The target is the autoinducer-2 (AI-2) modifying protein LsrG from Planctomycetales.

Target sequence: MFCINVVLRVHEESKANEITDLLRKAGQLSRLEPGCLRFEVYHDNNDPQNLLLCEHWEDKEAWEVHKHAEAFTTIYQPQVLPHVDRTPYFCSLVE

Starting minibinder sequence: SELEETARELQRMYRSAMARYLELTALYRALGGRDPEIGRQIRETKQLVYALAEALSAVQEALQ

Backbone model:
């Protein structure tokens, strides 16, 4: 299993709701992709500019496939990434 | 360039294969998740999506 958690800090508070809606849509598409086991978007209750993505993929290949998919290429990369600071954490699940 | 045209072709093929994958998985669910022929087609289409993504990544890396 390939796990990636991403902290996104939205540059401007006025865009936080728009970015959240875009990530909701990207998450809906991503959960339909082959090899996606989990794609969750969390909004920080204490800071509207902070979001967390929690992603589980069957393997790294499924995650590489994701980077060519509609969610990534039409929403995340062109519409989200220009407005956020992205900090990825490649993780192992502690059970 | 020839590499750029190849990348666009691969991306089009990838999107088509992904669309078929999504259609097959929706159909499989609608039929109760038990049709072995549709299940086989899902697995084959998934492998095609992976192969196209790998090829696209290689061509895009060569374009850098």
């Amino acid at each position: 299993m390939f796990c990636i958690n991403v902290v996104l800090r939205v540059h401007e508070e006025s865009k936080a709701n728009e970015i959240t809606d875009l990530l909701r849509k990207a998450g809906q598409l991503s959960r339909l992709e082959p090899g996606c086991l989990r794609f969750e978007v969390y909004h920080d209750n204490n800071d509207p500019q902070n979001l967390l993505l929690c992603e589980h993929w069957e393997d790294k290949e499924a995650w590489e496939v994701h980077k060519h998919a509609e969610a990534f290429t039409t929403i995340y990369q062109p519409q989200v990434l220009p407005h956020v600071d992205r900090t990825p954490y490649f993780c192992s699940l502690v059970e | 360039s020839e590499l750029e045209e190849t990348a666009r072709e691969l991306q089009r093929m990838y999107r088509s294969a992904m669309a078929r994958y999504l259609e097959l998985t929706a159909l499989y669910r609608a039929l109760g998740g038990r049709d072995p022929e549709i299940g086989r087609q899902i697995r084959e289409t998934k492998q095609l999506v992976y192969a196209l993504a790998e090829a696209l990544s290689a061509v895009q890396e060569a374009l850098q």

All structures and binding outcomes here are computed predictions, not measurements.

## Position 54

After Glu54→Arg, is the binder predicted to bind the target more or less avidly?

Result: More avidly, by prediction. Glu54, on the binder's second helix, sits near the like-charged target Glu61. Arginine replaces that likely repulsion with a salt bridge, and the edit is carried forward.

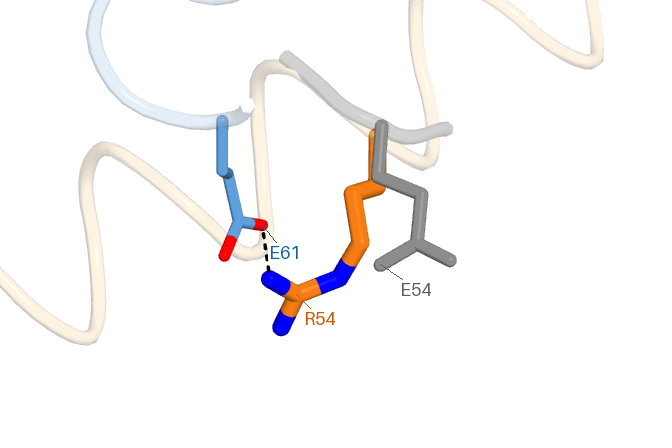
Glu54→Arg beside target Glu61, with the old side chain gray, the new one orange and the target residue blue. Only one of the repeated predictions is pictured each time, with dashes for its possible hydrogen bonds; some don't hold up in repeat predictions, and the text doesn't count them.

## Positions 14 and 60

Is the Tyr14→Ser + Gln60→Glu variant expected to bind less well than the best design so far?

Result: No, comparable binding is expected. On the first helix, serine gives up tyrosine's hydrogen bond to the target's Val65 backbone and its packing against His68 and Ala69. Binder Glu60 gains a hydrogen bond to target His68, while binder Ser57 loses one. Gains and losses may cancel, and neither edit is kept.

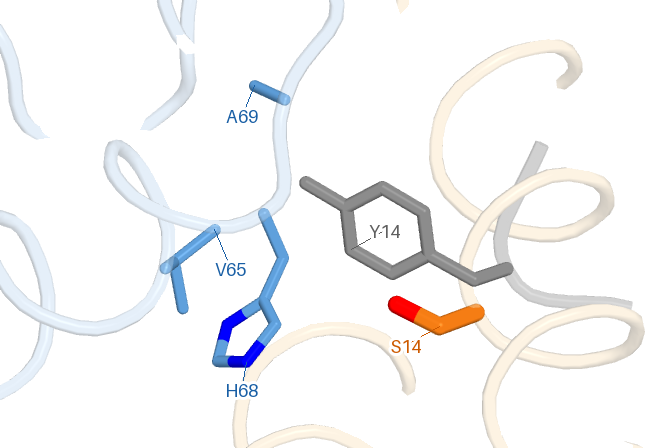
Tyr14→Ser with target Val65, His68 and Ala69.

## Position 49

Would the binder be expected to bind better or worse after Val49→Leu?

Result: Neither; predicted binding is similar. Both side chains only graze target Pro34 and Val65 from the second helix, so valine stays.

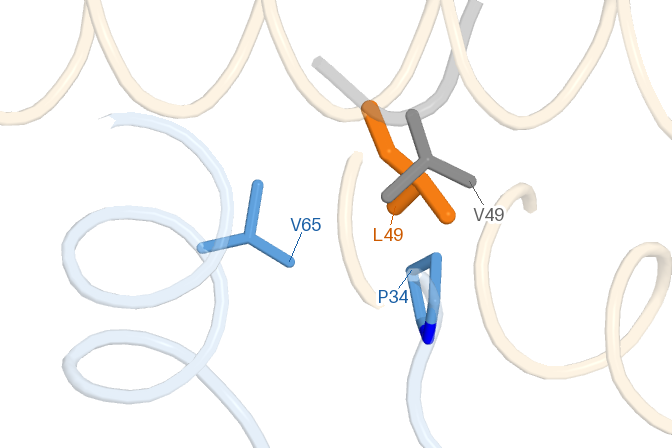
Val49→Leu with target Pro34 and Val65.

## Position 22

Is Leu22→Asp predicted to strengthen or weaken binding?

Result: It is predicted to weaken it greatly. Leucine, on the first helix, rests against target Leu32, a nonpolar partner that probably suits a charged group poorly. The variant cannot be placed reliably on the target and is dropped.

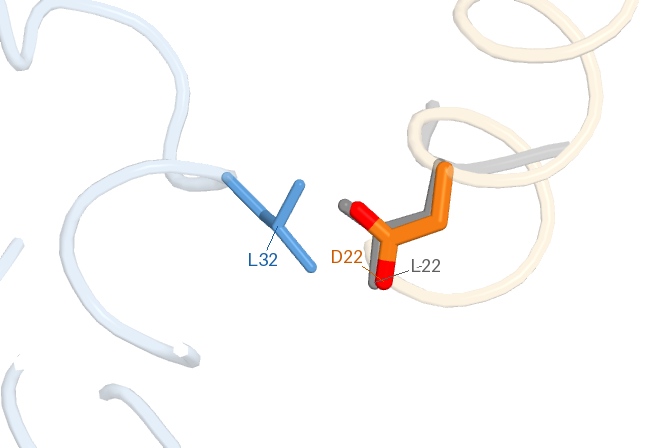
Leu22→Asp with target Leu32.

## Positions 14 and 22

Is the Tyr14→Ile + Leu22→Ile variant predicted to bind more tightly or more loosely than the best design so far?

Result: More tightly, by prediction. Ile14 still touches target His68 but loses the Val65 hydrogen bond and the contact with Ala69, which binder Met18 picks up. Ile22 stays against target Leu32. These contacts do not explain the gain, and this variant alone cannot divide the credit. Both edits are carried forward.

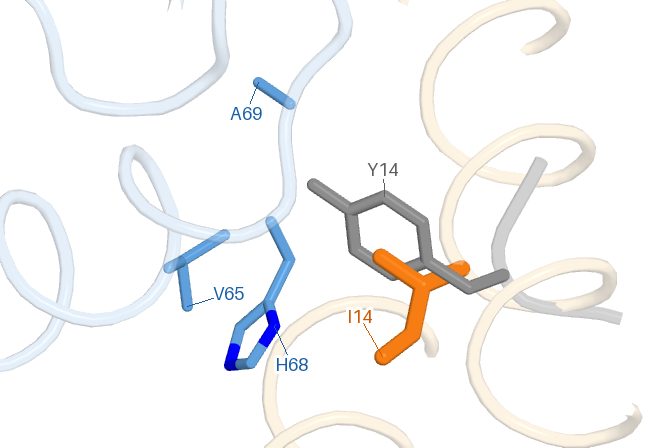
Tyr14→Ile with target Val65, His68 and Ala69.

## Position 21

After Tyr21→Lys, is modelled binding more or less avid?

Result: Far less avid, as modelled. The first-helix tyrosine lies against target Glu33 and Pro34, whereas lysine yields no dependable binding arrangement. A flexible, charged chain probably cannot replace an aromatic face against proline. Tyrosine stays.

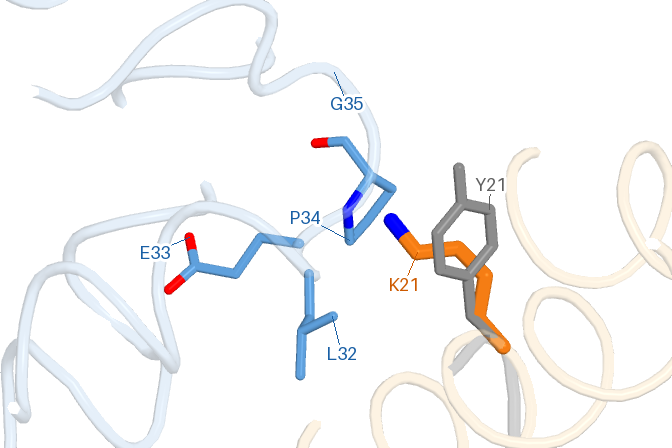
Tyr21→Lys laid onto the earlier design's pose, with target Leu32, Glu33, Pro34 and Gly35.

## Position 49 again

With Ile14 and Ile22 now in the binder, is Val49→Leu predicted to give weaker binding?

Result: No, much better binding is predicted. Leucine now settles against target Pro34 and Val65, which valine only brushes. Binder Tyr50 gains a hydrogen bond to target Asp59, and binder Ala53 regains contact with target Val65. The first-helix edits may have shifted the fit enough for leucine's extra reach to matter. The edit is carried forward.

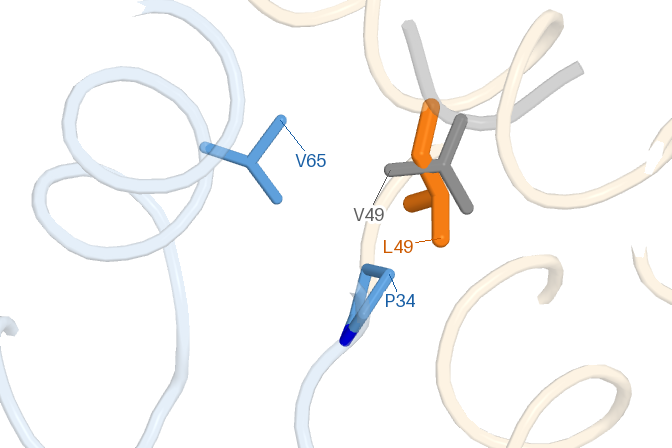
Val49→Leu with target Pro34 and Val65.

## Positions 54 and 57

Would the binder be expected to bind better or worse after Arg54→His + Ser57→Ala?

Result: Much worse, by prediction. The salt bridge to target Glu61 and the hydrogen bond to target His68 both disappear, and neither new side chain finds a lasting partner. Either loss could be responsible, and both edits are dropped.

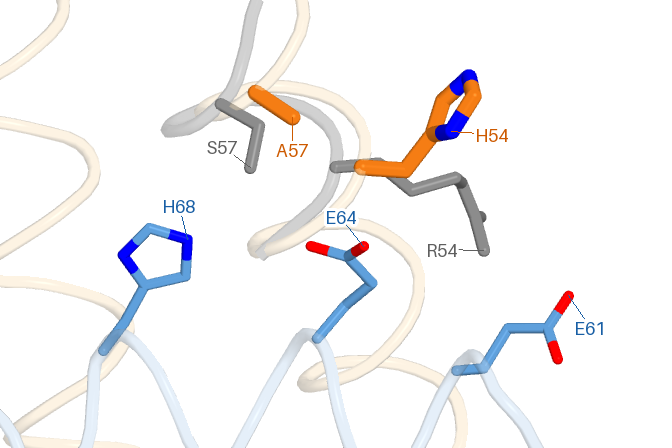
Arg54→His + Ser57→Ala with target Glu61, Glu64 and His68.

## Position 18

Is Met18→Thr predicted to strengthen or weaken binding?

Result: It is predicted to weaken it sharply. Methionine reaches from the first helix to target Glu33 and Pro34. Threonine, probably too short to do so, touches target Ala69 instead, and binder Tyr50 loses its contacts with target Asp59 and Val65. Despite new contacts elsewhere, the edit is dropped.

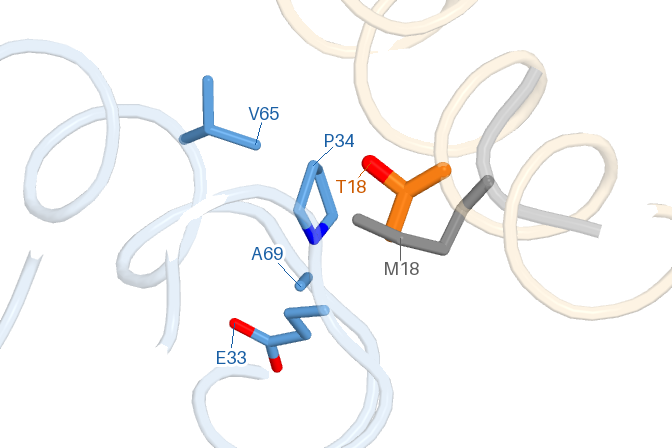
Met18→Thr with target Glu33, Pro34, Val65 and Ala69.

## Positions 50 and 60

Is the Tyr50→Arg + Gln60→Glu variant predicted to bind more tightly or more loosely than the best design so far?

Result: More loosely, as modelled. Arg50 forms salt bridges with target Glu58, Asp59 and Glu61 but gives up tyrosine's packing against Ala62 and Val65. Binder Leu49 also loses target Val65. Glu60, like the glutamine it replaces, hardly reaches target His68. Neither edit is kept.

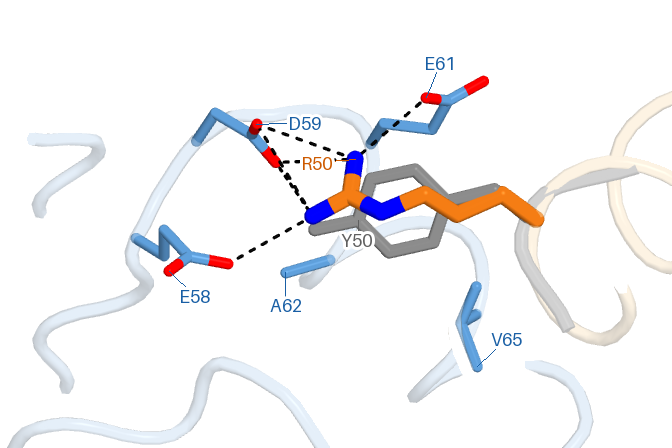
Tyr50→Arg with target Glu58, Asp59, Glu61, Ala62 and Val65.

## Position 57

After Ser57→His, is the binder expected to bind more or less avidly?

Result: Far less avidly, by prediction. Serine's hydrogen bond to target His68 is lost, and histidine makes no stable contact in return. A small hydroxyl side chain seems to fit this second-helix site better, so serine stays.

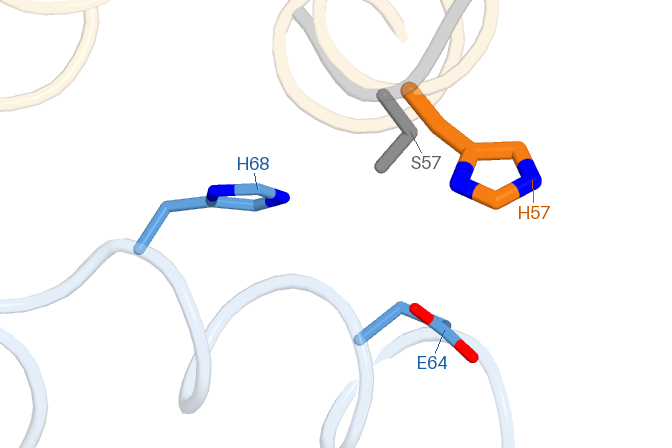
Ser57→His with target Glu64 and His68.

## Position 50

Is the variant with Tyr50→Arg alone expected to bind less well than the best design so far?

Result: No, comparable binding is expected. Salt bridges to target Glu58, Asp59 and Glu61 appear to offset the lost nonpolar packing, and tyrosine stays. This points to Gln60→Glu as the cost when paired with Arg50, perhaps because it adds negative charge near an acidic surface, though its contacts show no cause.

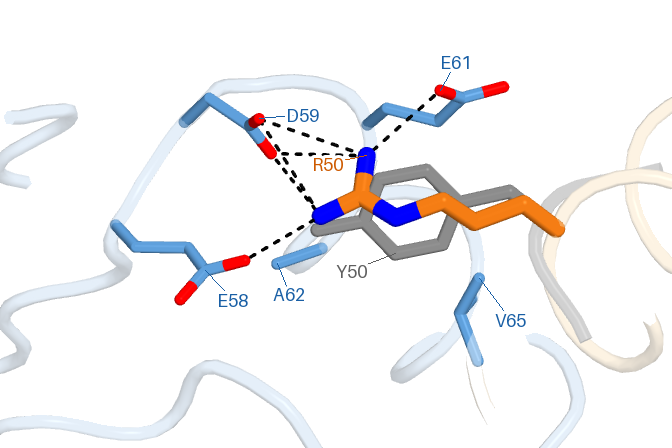
Tyr50→Arg with target Glu58, Asp59, Glu61, Ala62 and Val65.

## Position 53

Would the binder be expected to bind better or worse after Ala53→Leu?

Result: Much worse, according to the prediction. Alanine on the second helix sits against target Val65, and the leucine variant has no reliable placement. There is probably too little room for the larger side chain, so alanine stays.

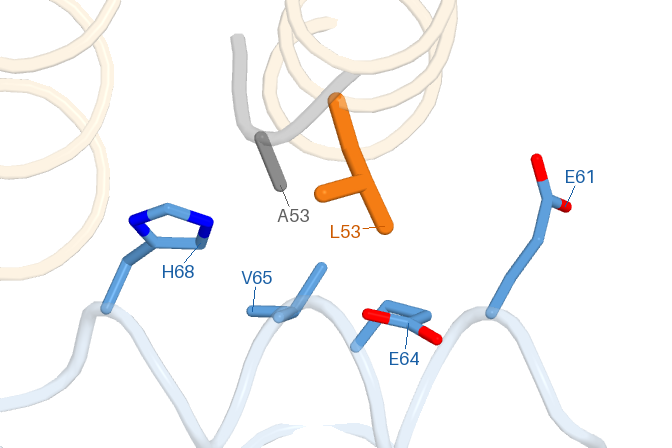
Ala53→Leu with target Glu61, Glu64, Val65 and His68.

## Position 22 again

Is Ile22→Leu predicted to strengthen or weaken binding?

Result: It is predicted to weaken it greatly. Both isomers touch target Leu32, but with leucine, binder Met18 loses target Glu33, binder Leu49 loses target Pro34, and binder Tyr50 shifts its hydrogen bond from target Asp59 to Glu58. Isoleucine's shape may seat the wider interface better, and it stays.

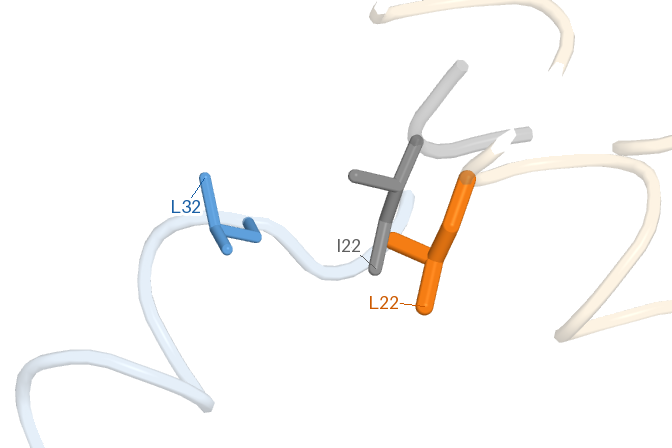
Ile22→Leu with target Leu32.

## Isoleucine at position 21

Is the Tyr21→Ile variant predicted to bind more tightly or more loosely than the best design so far?

Result: Far more loosely, as modelled. Isoleucine still touches target Pro34, but binder Lys46 and Leu49 lose that proline, and binder Ile22 loses target Leu32. Nonpolar character alone seems insufficient, and the edit is dropped.

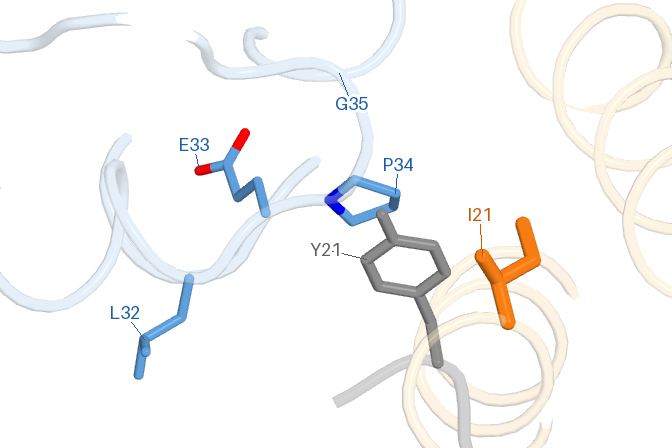
Tyr21→Ile with target Leu32, Glu33, Pro34 and Gly35.

## Glutamine at position 21

After Tyr21→Gln, is predicted binding more or less avid?

Result: Far less avid, as modelled. Glutamine also reaches target Pro34, yet the same neighboring contacts vanish as with isoleucine. A new salt bridge from binder Lys46 to target Asp59 apparently cannot compensate. Tyrosine stays, its broad ring probably supporting the packing around this target loop.

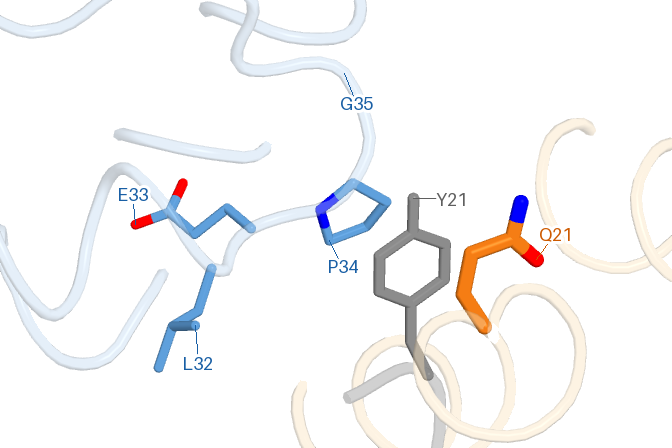
Tyr21→Gln with target Leu32, Glu33, Pro34 and Gly35.

## The best design overall

The best design carries Tyr14→Ile + Leu22→Ile + Val49→Leu + Glu54→Arg and is predicted to bind far better than the start.

Final sequence: SELEETARELQRMIRSAMARYIELTALYRALGGRDPEIGRQIRETKQLLYALARALSAVQEALQ

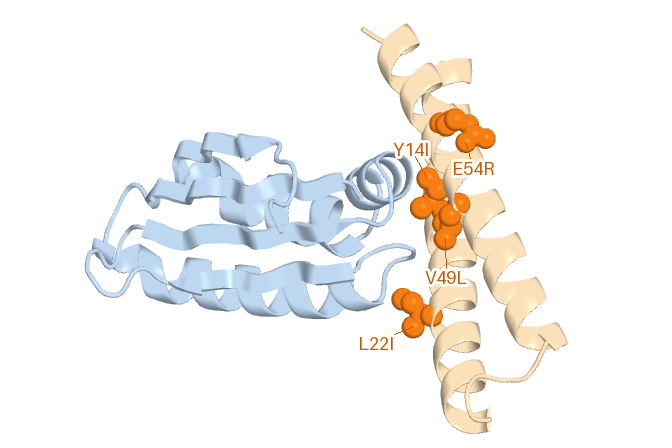
The final complex, with the target pale blue, the binder pale orange and the side chains that differ from the start as orange spheres.

## What does this target want from a binder?

The predictions favor close packing around target Leu32, Glu33 and Pro34, supplied by the binder's long Met18, aromatic Tyr21 and branched Ile22. Against target Val65, they favor a small Ala53 and, once Ile14 and Ile22 are present, a Leu49 that also reaches target Pro34.

The target's acidic stretch suits positive or hydrogen-bonding partners: binder Arg54 for Glu61, Lys46 for Glu58 and Tyr50 for Asp59, with arginine about as good at position 50. Target His68 takes a hydrogen bond from binder Ser57 and packing from binder Ile14 and Leu56.

In the binder, the predictions disfavor acidic residues at 22 or 54, leucine in place of Ile22, threonine at 18, nonaromatic replacements for Tyr21, and added bulk at 53 or 57.